# Fitting a nanobody to a strand of a glycine cleavage H protein

An exposed β-strand poses a double chemical problem: its backbone needs precisely aligned hydrogen-bond partners, while the side chains around it need neighbours of suitable shape and charge. The target here, a putative glycine cleavage system H protein from Aerococcaceae, offered such a strand amid both hydrophobic and charged residues. All structures and effects on binding described here were computed, not measured.

Target sequence: MEKRIKNKLWITKESEQYTIGMSKELQDEIGEIGFAELAPVGKISAGSRLADLEASKMVVEIACPLSGSIVARNEETLDHPECLNEDESHKNWLVKLTAVDNQEFEACSPYEDSEKKDDNV

Starting nanobody: QVKLQESGGGLVQPGESLTLSCAVSVRIDHSSDLGWYRQAPGKQREMVASIIDDYILMYLDSVKGRFTVSRDNTKNTVKLQMNSLKPEDTAIYYCNAIINRRGRKYDYWGQGTQVTVSS

Numbering runs sequentially along each chain, without an antibody numbering scheme. Each variant was built on and compared with the baseline, meaning the best design up to that point.

## The CDR2 strand and its surrounding loops

At the start, the binder's second complementarity-determining region (CDR2) lay alongside the target strand. Binder Y55, L57, Y59 and framework D61 made backbone hydrogen bonds with target A63, E61, V59 and K57, respectively.

The first variant combined D53->Y, L57->K and M58->W, and the modelled interface deteriorated sharply. Binder D53 had grazed target K8, L57 had rested against target E61, and binder M58 had packed against target M58 and V60. The variant could not be placed reliably. Tryptophan may have been too bulky, but the three effects could not be separated.

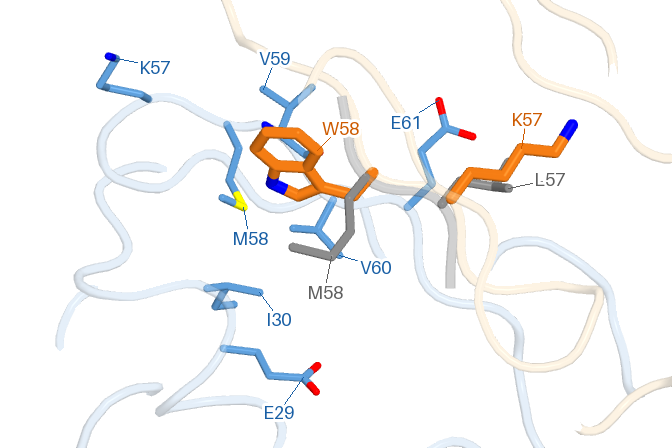
Binder M58->W and L57->K are laid onto the earlier pose near target M58, V60 and E61, with old side chains gray, new ones orange and target residues blue. Here and below, any dashes link polar atoms that lie close in one sampled model; only those that persist from model to model count as bonds in the text.

R104->E, in the binder's CDR3, gave a predicted gain. Neither arginine nor glutamate kept a steady contact with the target, so the contacts did not explain why reversing this charge helped. E104 entered the baseline.

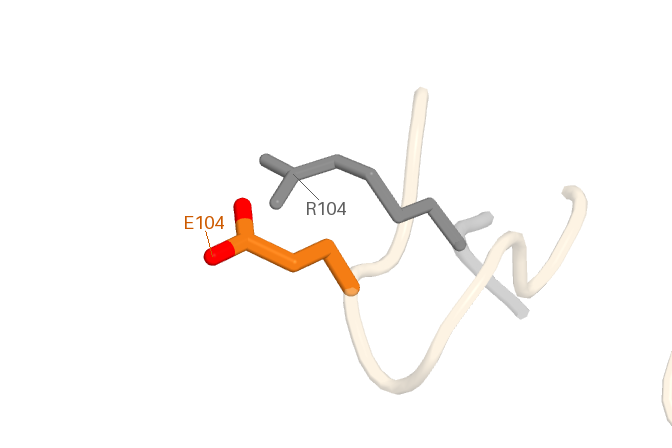
Binder R104->E is shown with no target residue close enough to draw.

With Y55->V, M58->L and Y59->I, the nanobody was far less likely to bind, by the model. Binder Y55 had leaned on target N7 and A63, binder M58 on target I30, M58 and V60, and Y59 had paired with target V59. No dependable arrangement remained. Valine and isoleucine generally favor strands, but that preference was evidently insufficient here.

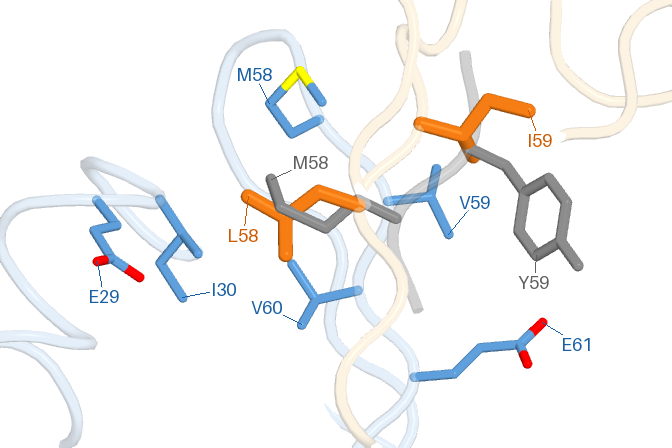
Binder M58->L and Y59->I appear beside target I30, M58, V59 and V60.

Y55->T, Y59->W and K105->L together produced a predicted loss. The tyrosines had paired with target A63 and V59, while binder K105 had sat near the similarly charged target K8. Leucine might have eased that repulsion, but the variant's placement was too uncertain to tell.

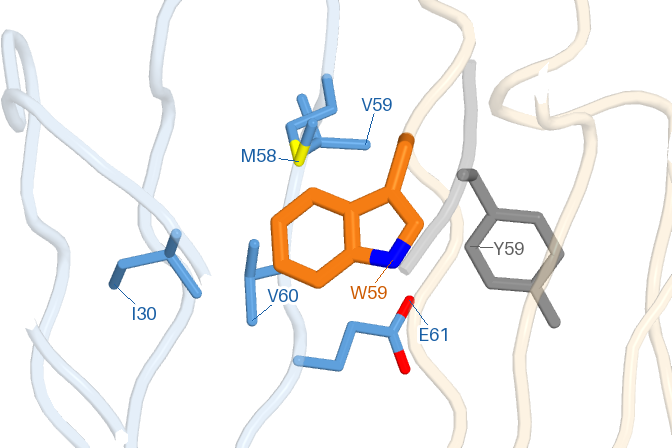
Binder Y59->W is overlaid on the earlier pose by target M58, V59, V60 and E61.

Y55->R alone caused a large predicted loss. Tyrosine had packed against target N7 and A63, whereas the arginine variant found no convincing position. Arginine can make the same backbone bond to A63, so its long, charged side chain was presumably the difficulty.

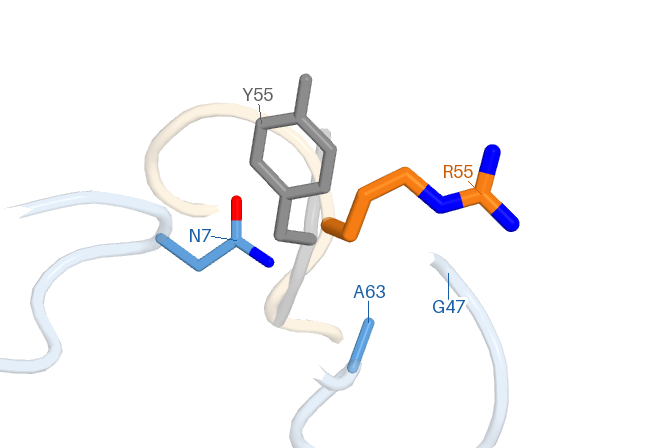
Binder Y55->R is shown with target N7, G47 and A63.

After H30->T and Y59->M, the modelled interface deteriorated greatly. Binder H30, in CDR1, had lacked any lasting target contact, and Y59 had bonded to the backbone of target V59. With no trustworthy structure of the new complex, neither substitution could be singled out.

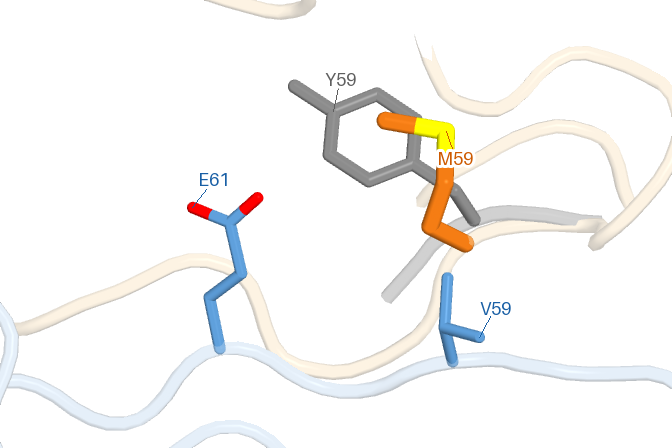
Binder Y59->M is superimposed on the earlier pose near target V59 and E61.

Pairing Y55->A with L57->I made the nanobody more likely to bind, by the model. Binder A55 still touched target N7 and kept the backbone bond to A63, although packing against A63 disappeared. Binder I57 preserved the bond to target E61. The aromatic ring was therefore dispensable in this combination, and β-branched isoleucine may have steadied the strand. Both substitutions were carried forward, their separate contributions unknown.

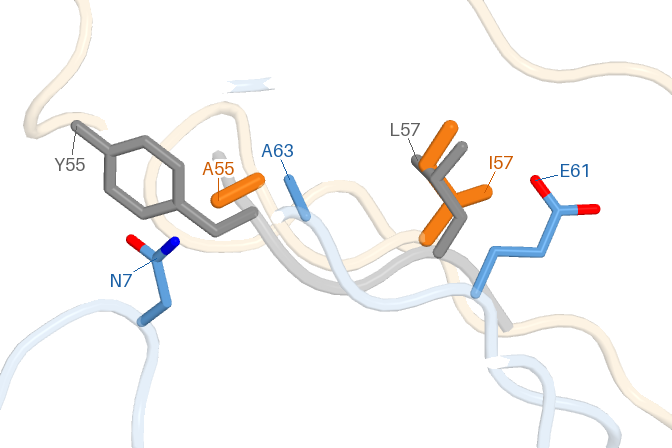
Binder Y55->A and L57->I appear with target N7, E61 and A63.

## Between the target's strand and helix

Y59->H with I98->F left the modelled interface about as good as before. Histidine, like tyrosine, bonded to the backbone of target V59 and packed against that residue. Binder position 98, in CDR3, had no persistent target contact with either side chain. The baseline was retained.

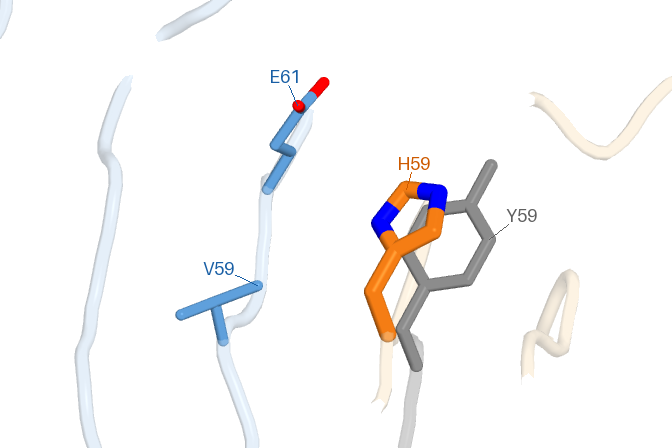
Binder Y59->H is shown beside target V59 and E61.

The combination of I56->Y, M58->L and D107->I brought a large predicted loss. Binder I56 had touched target N7, K8 and I62. Tyrosine gave up N7 but reached target L26, I30 and V60 and hydrogen-bonded to E29. Meanwhile, binder L58 kept only target V60, losing methionine's contacts with E29, I30 and M58. Binder position 107 stayed out of steady contact, and binder D61 approached the like-charged target E54. The ring may have intruded on space used by its neighbour at 58, a reminder that added contacts need not mean a better fit.

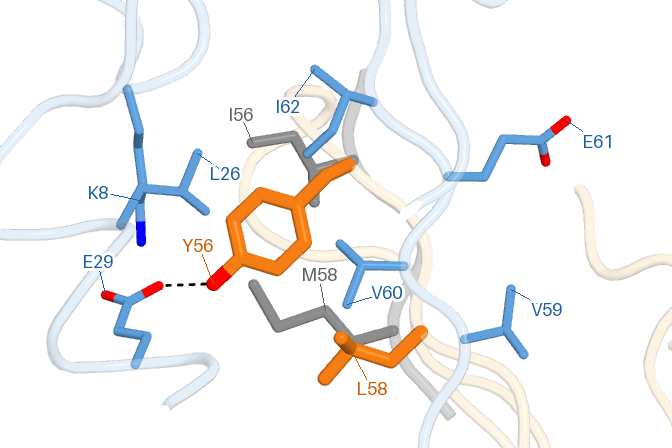
Binder I56->Y and M58->L appear among target K8, L26, E29, V60 and I62.

A variant carrying I56->R and Y59->L was less likely to bind, by the model. Binder R56 formed a salt bridge with target E29, hydrogen-bonded to the N7 backbone and packed against K8, L26, V60 and I62, but it also put positive charge beside K8. Binder L59 kept its backbone bond to target V59 without the packing. Binder M58 lost target M58, and binder K64 lost a salt bridge to target E61. Confining a charge among these residues may have cost more than the new bonds repaid.

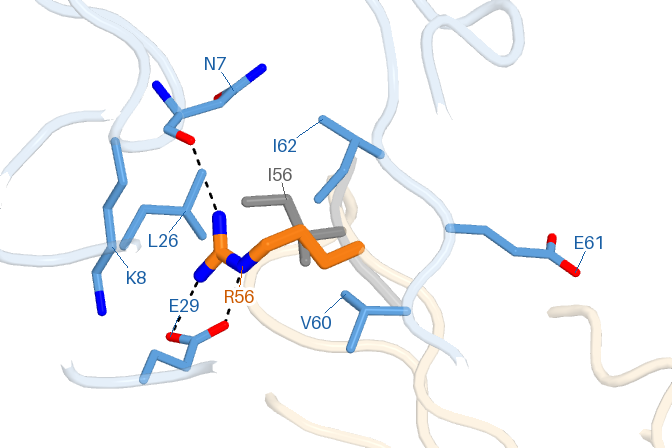
Binder I56->R is shown with target N7, K8, L26, E29, V60 and I62.

## The charged rim around target K8 and E29

With I52->P in CDR2, the modelled interface deteriorated. Isoleucine had only brushed target K8 and E29, and proline brushed K8 alone. That small difference explained little. Proline, which restricts the backbone and lacks an amide hydrogen, may instead have disturbed the loop's shape.

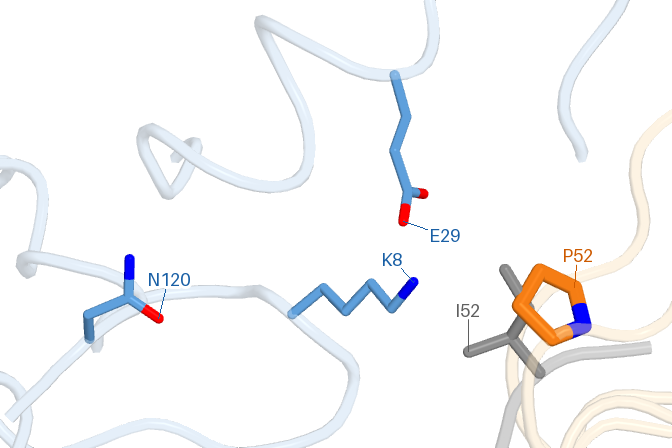
Binder I52->P appears near target K8, E29 and N120.

D33->E, in CDR1, yielded neither a clear predicted gain nor a loss. Aspartate had made no steady contact, while the longer glutamate formed a salt bridge with target K8 but also approached the acidic E25 and E29. Binder K105 likewise gained both a bridge to target E25 and an unfavorable neighbour in K8, and binder M58 lost target M58. Attraction and repulsion plausibly cancelled, and D33 stayed.

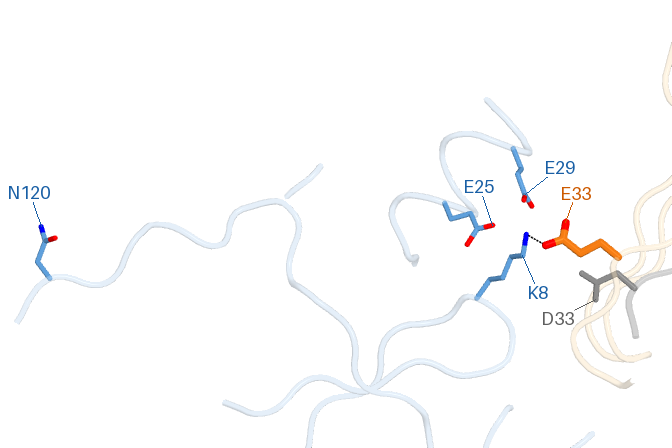
Binder D33->E is shown with target K8, E25 and E29.

D33->T, Y59->H and D107->Y left the nanobody about as likely to bind, by the model. Binder positions 33 and 107 had no regular target partners before or after, and histidine again reproduced tyrosine's contacts with target V59. Binder M58 no longer touched target E29. None of these substitutions was kept.

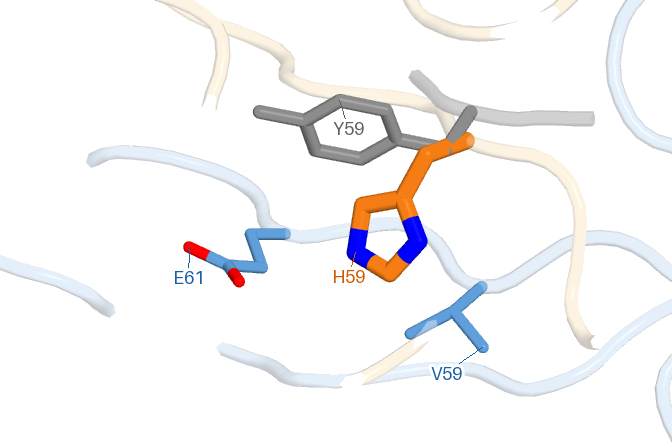
Binder Y59->H appears next to target V59 and E61.

## Side chains along the paired strands

With I52->V, M58->I and Y59->M, the modelled interface improved. Binder V52 settled against target K8, as did binder D53. I58 kept target M58 and V60 while releasing E29 and I30 on the helix, and binder L60 gained contact with target M58. Binder M59 held the backbone bond to target V59 without tyrosine's packing. Binder K64 lost its bridge to target E61, and binder D33 neared target E29, but a better fit along the strand may have outweighed those costs. All three substitutions joined the baseline.

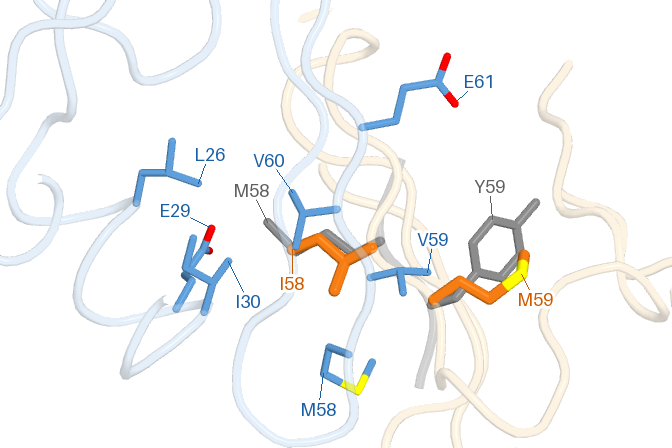
Binder M58->I and Y59->M are shown with target E29, I30, M58, V59, V60 and E61.

The reversal M59->Y gave a predicted loss. Both residues made the backbone bond to target V59. Tyrosine even restored the bridge from binder K64 to target E61 and separated binder D33 from target E29, so the contacts did not account for the result. This variant did isolate a preference for methionine in this baseline, suggesting that the earlier loss with Y59->M arose from H30->T or from different surrounding residues.

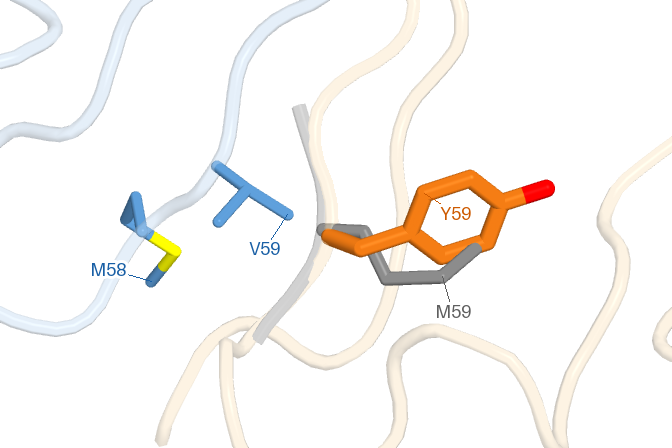
Binder M59->Y appears beside target M58 and V59.

D33->S with A55->T made the nanobody much less likely to bind, by the model. Binder S33 replaced repulsion from target E29 with a hydrogen bond to K8. T55 kept alanine's contacts, adding a hydrogen bond to target N7 and packing against A63. However, binder D53 lost both its salt bridge and its packing with target K8. That exchange may have been costly, though neither substitution was tested alone.

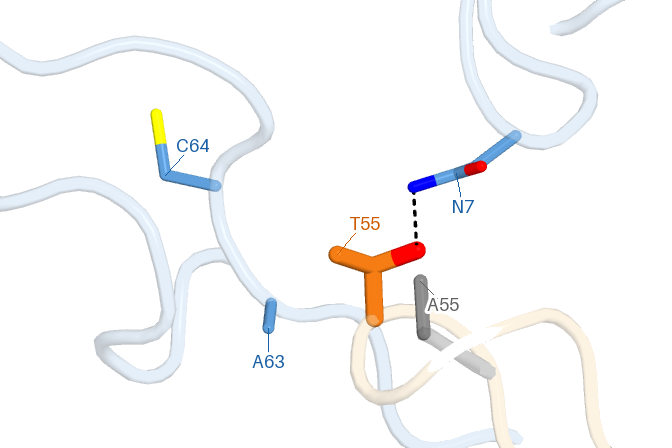
Binder A55->T is shown with target N7, A63 and C64.

## The whole interface

The best design carried I52->V, Y55->A, L57->I, M58->I, Y59->M and R104->E, which together amounted to a large predicted gain over the start.

Final nanobody: QVKLQESGGGLVQPGESLTLSCAVSVRIDHSSDLGWYRQAPGKQREMVASIVDDAIIIMLDSVKGRFTVSRDNTKNTVKLQMNSLKPEDTAIYYCNAIINRRGEKYDYWGQGTQVTVSS

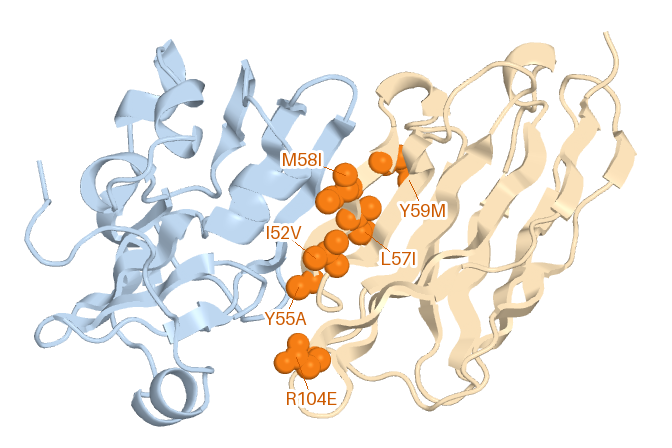
The final complex shows the target in pale blue and the binder in pale orange, with side chains that differ from the start as orange spheres.

The predictions favored a binder that paired its backbone at positions 55, 57, 59 and 61 with target A63, E61, V59 and K57. Along that stretch they favored nonpolar, nonaromatic side chains: alanine at 55, isoleucine at 56 against target K8 and I62, isoleucine at 57, isoleucine at 58 against target M58 and V60, and methionine at 59. Binder framework residues M47 and L60 also covered target M58.

At the rim, the preferred design set binder V52 and D53 against target K8, with D53 forming a salt bridge, and paired binder K105 with target E25. Glutamate was favored over arginine at binder position 104 despite making no steady contact.

The predictions argued most directly against arginine at binder position 55, proline at 52 and, in the final setting, tyrosine at 59. Tyrosine or arginine at 56, leucine or tryptophan at 58, and threonine or valine at 55 appeared only in combinations that lost ground, so they warranted caution without individual blame. Extra hydrogen bonds and salt bridges did not by themselves secure a predicted gain.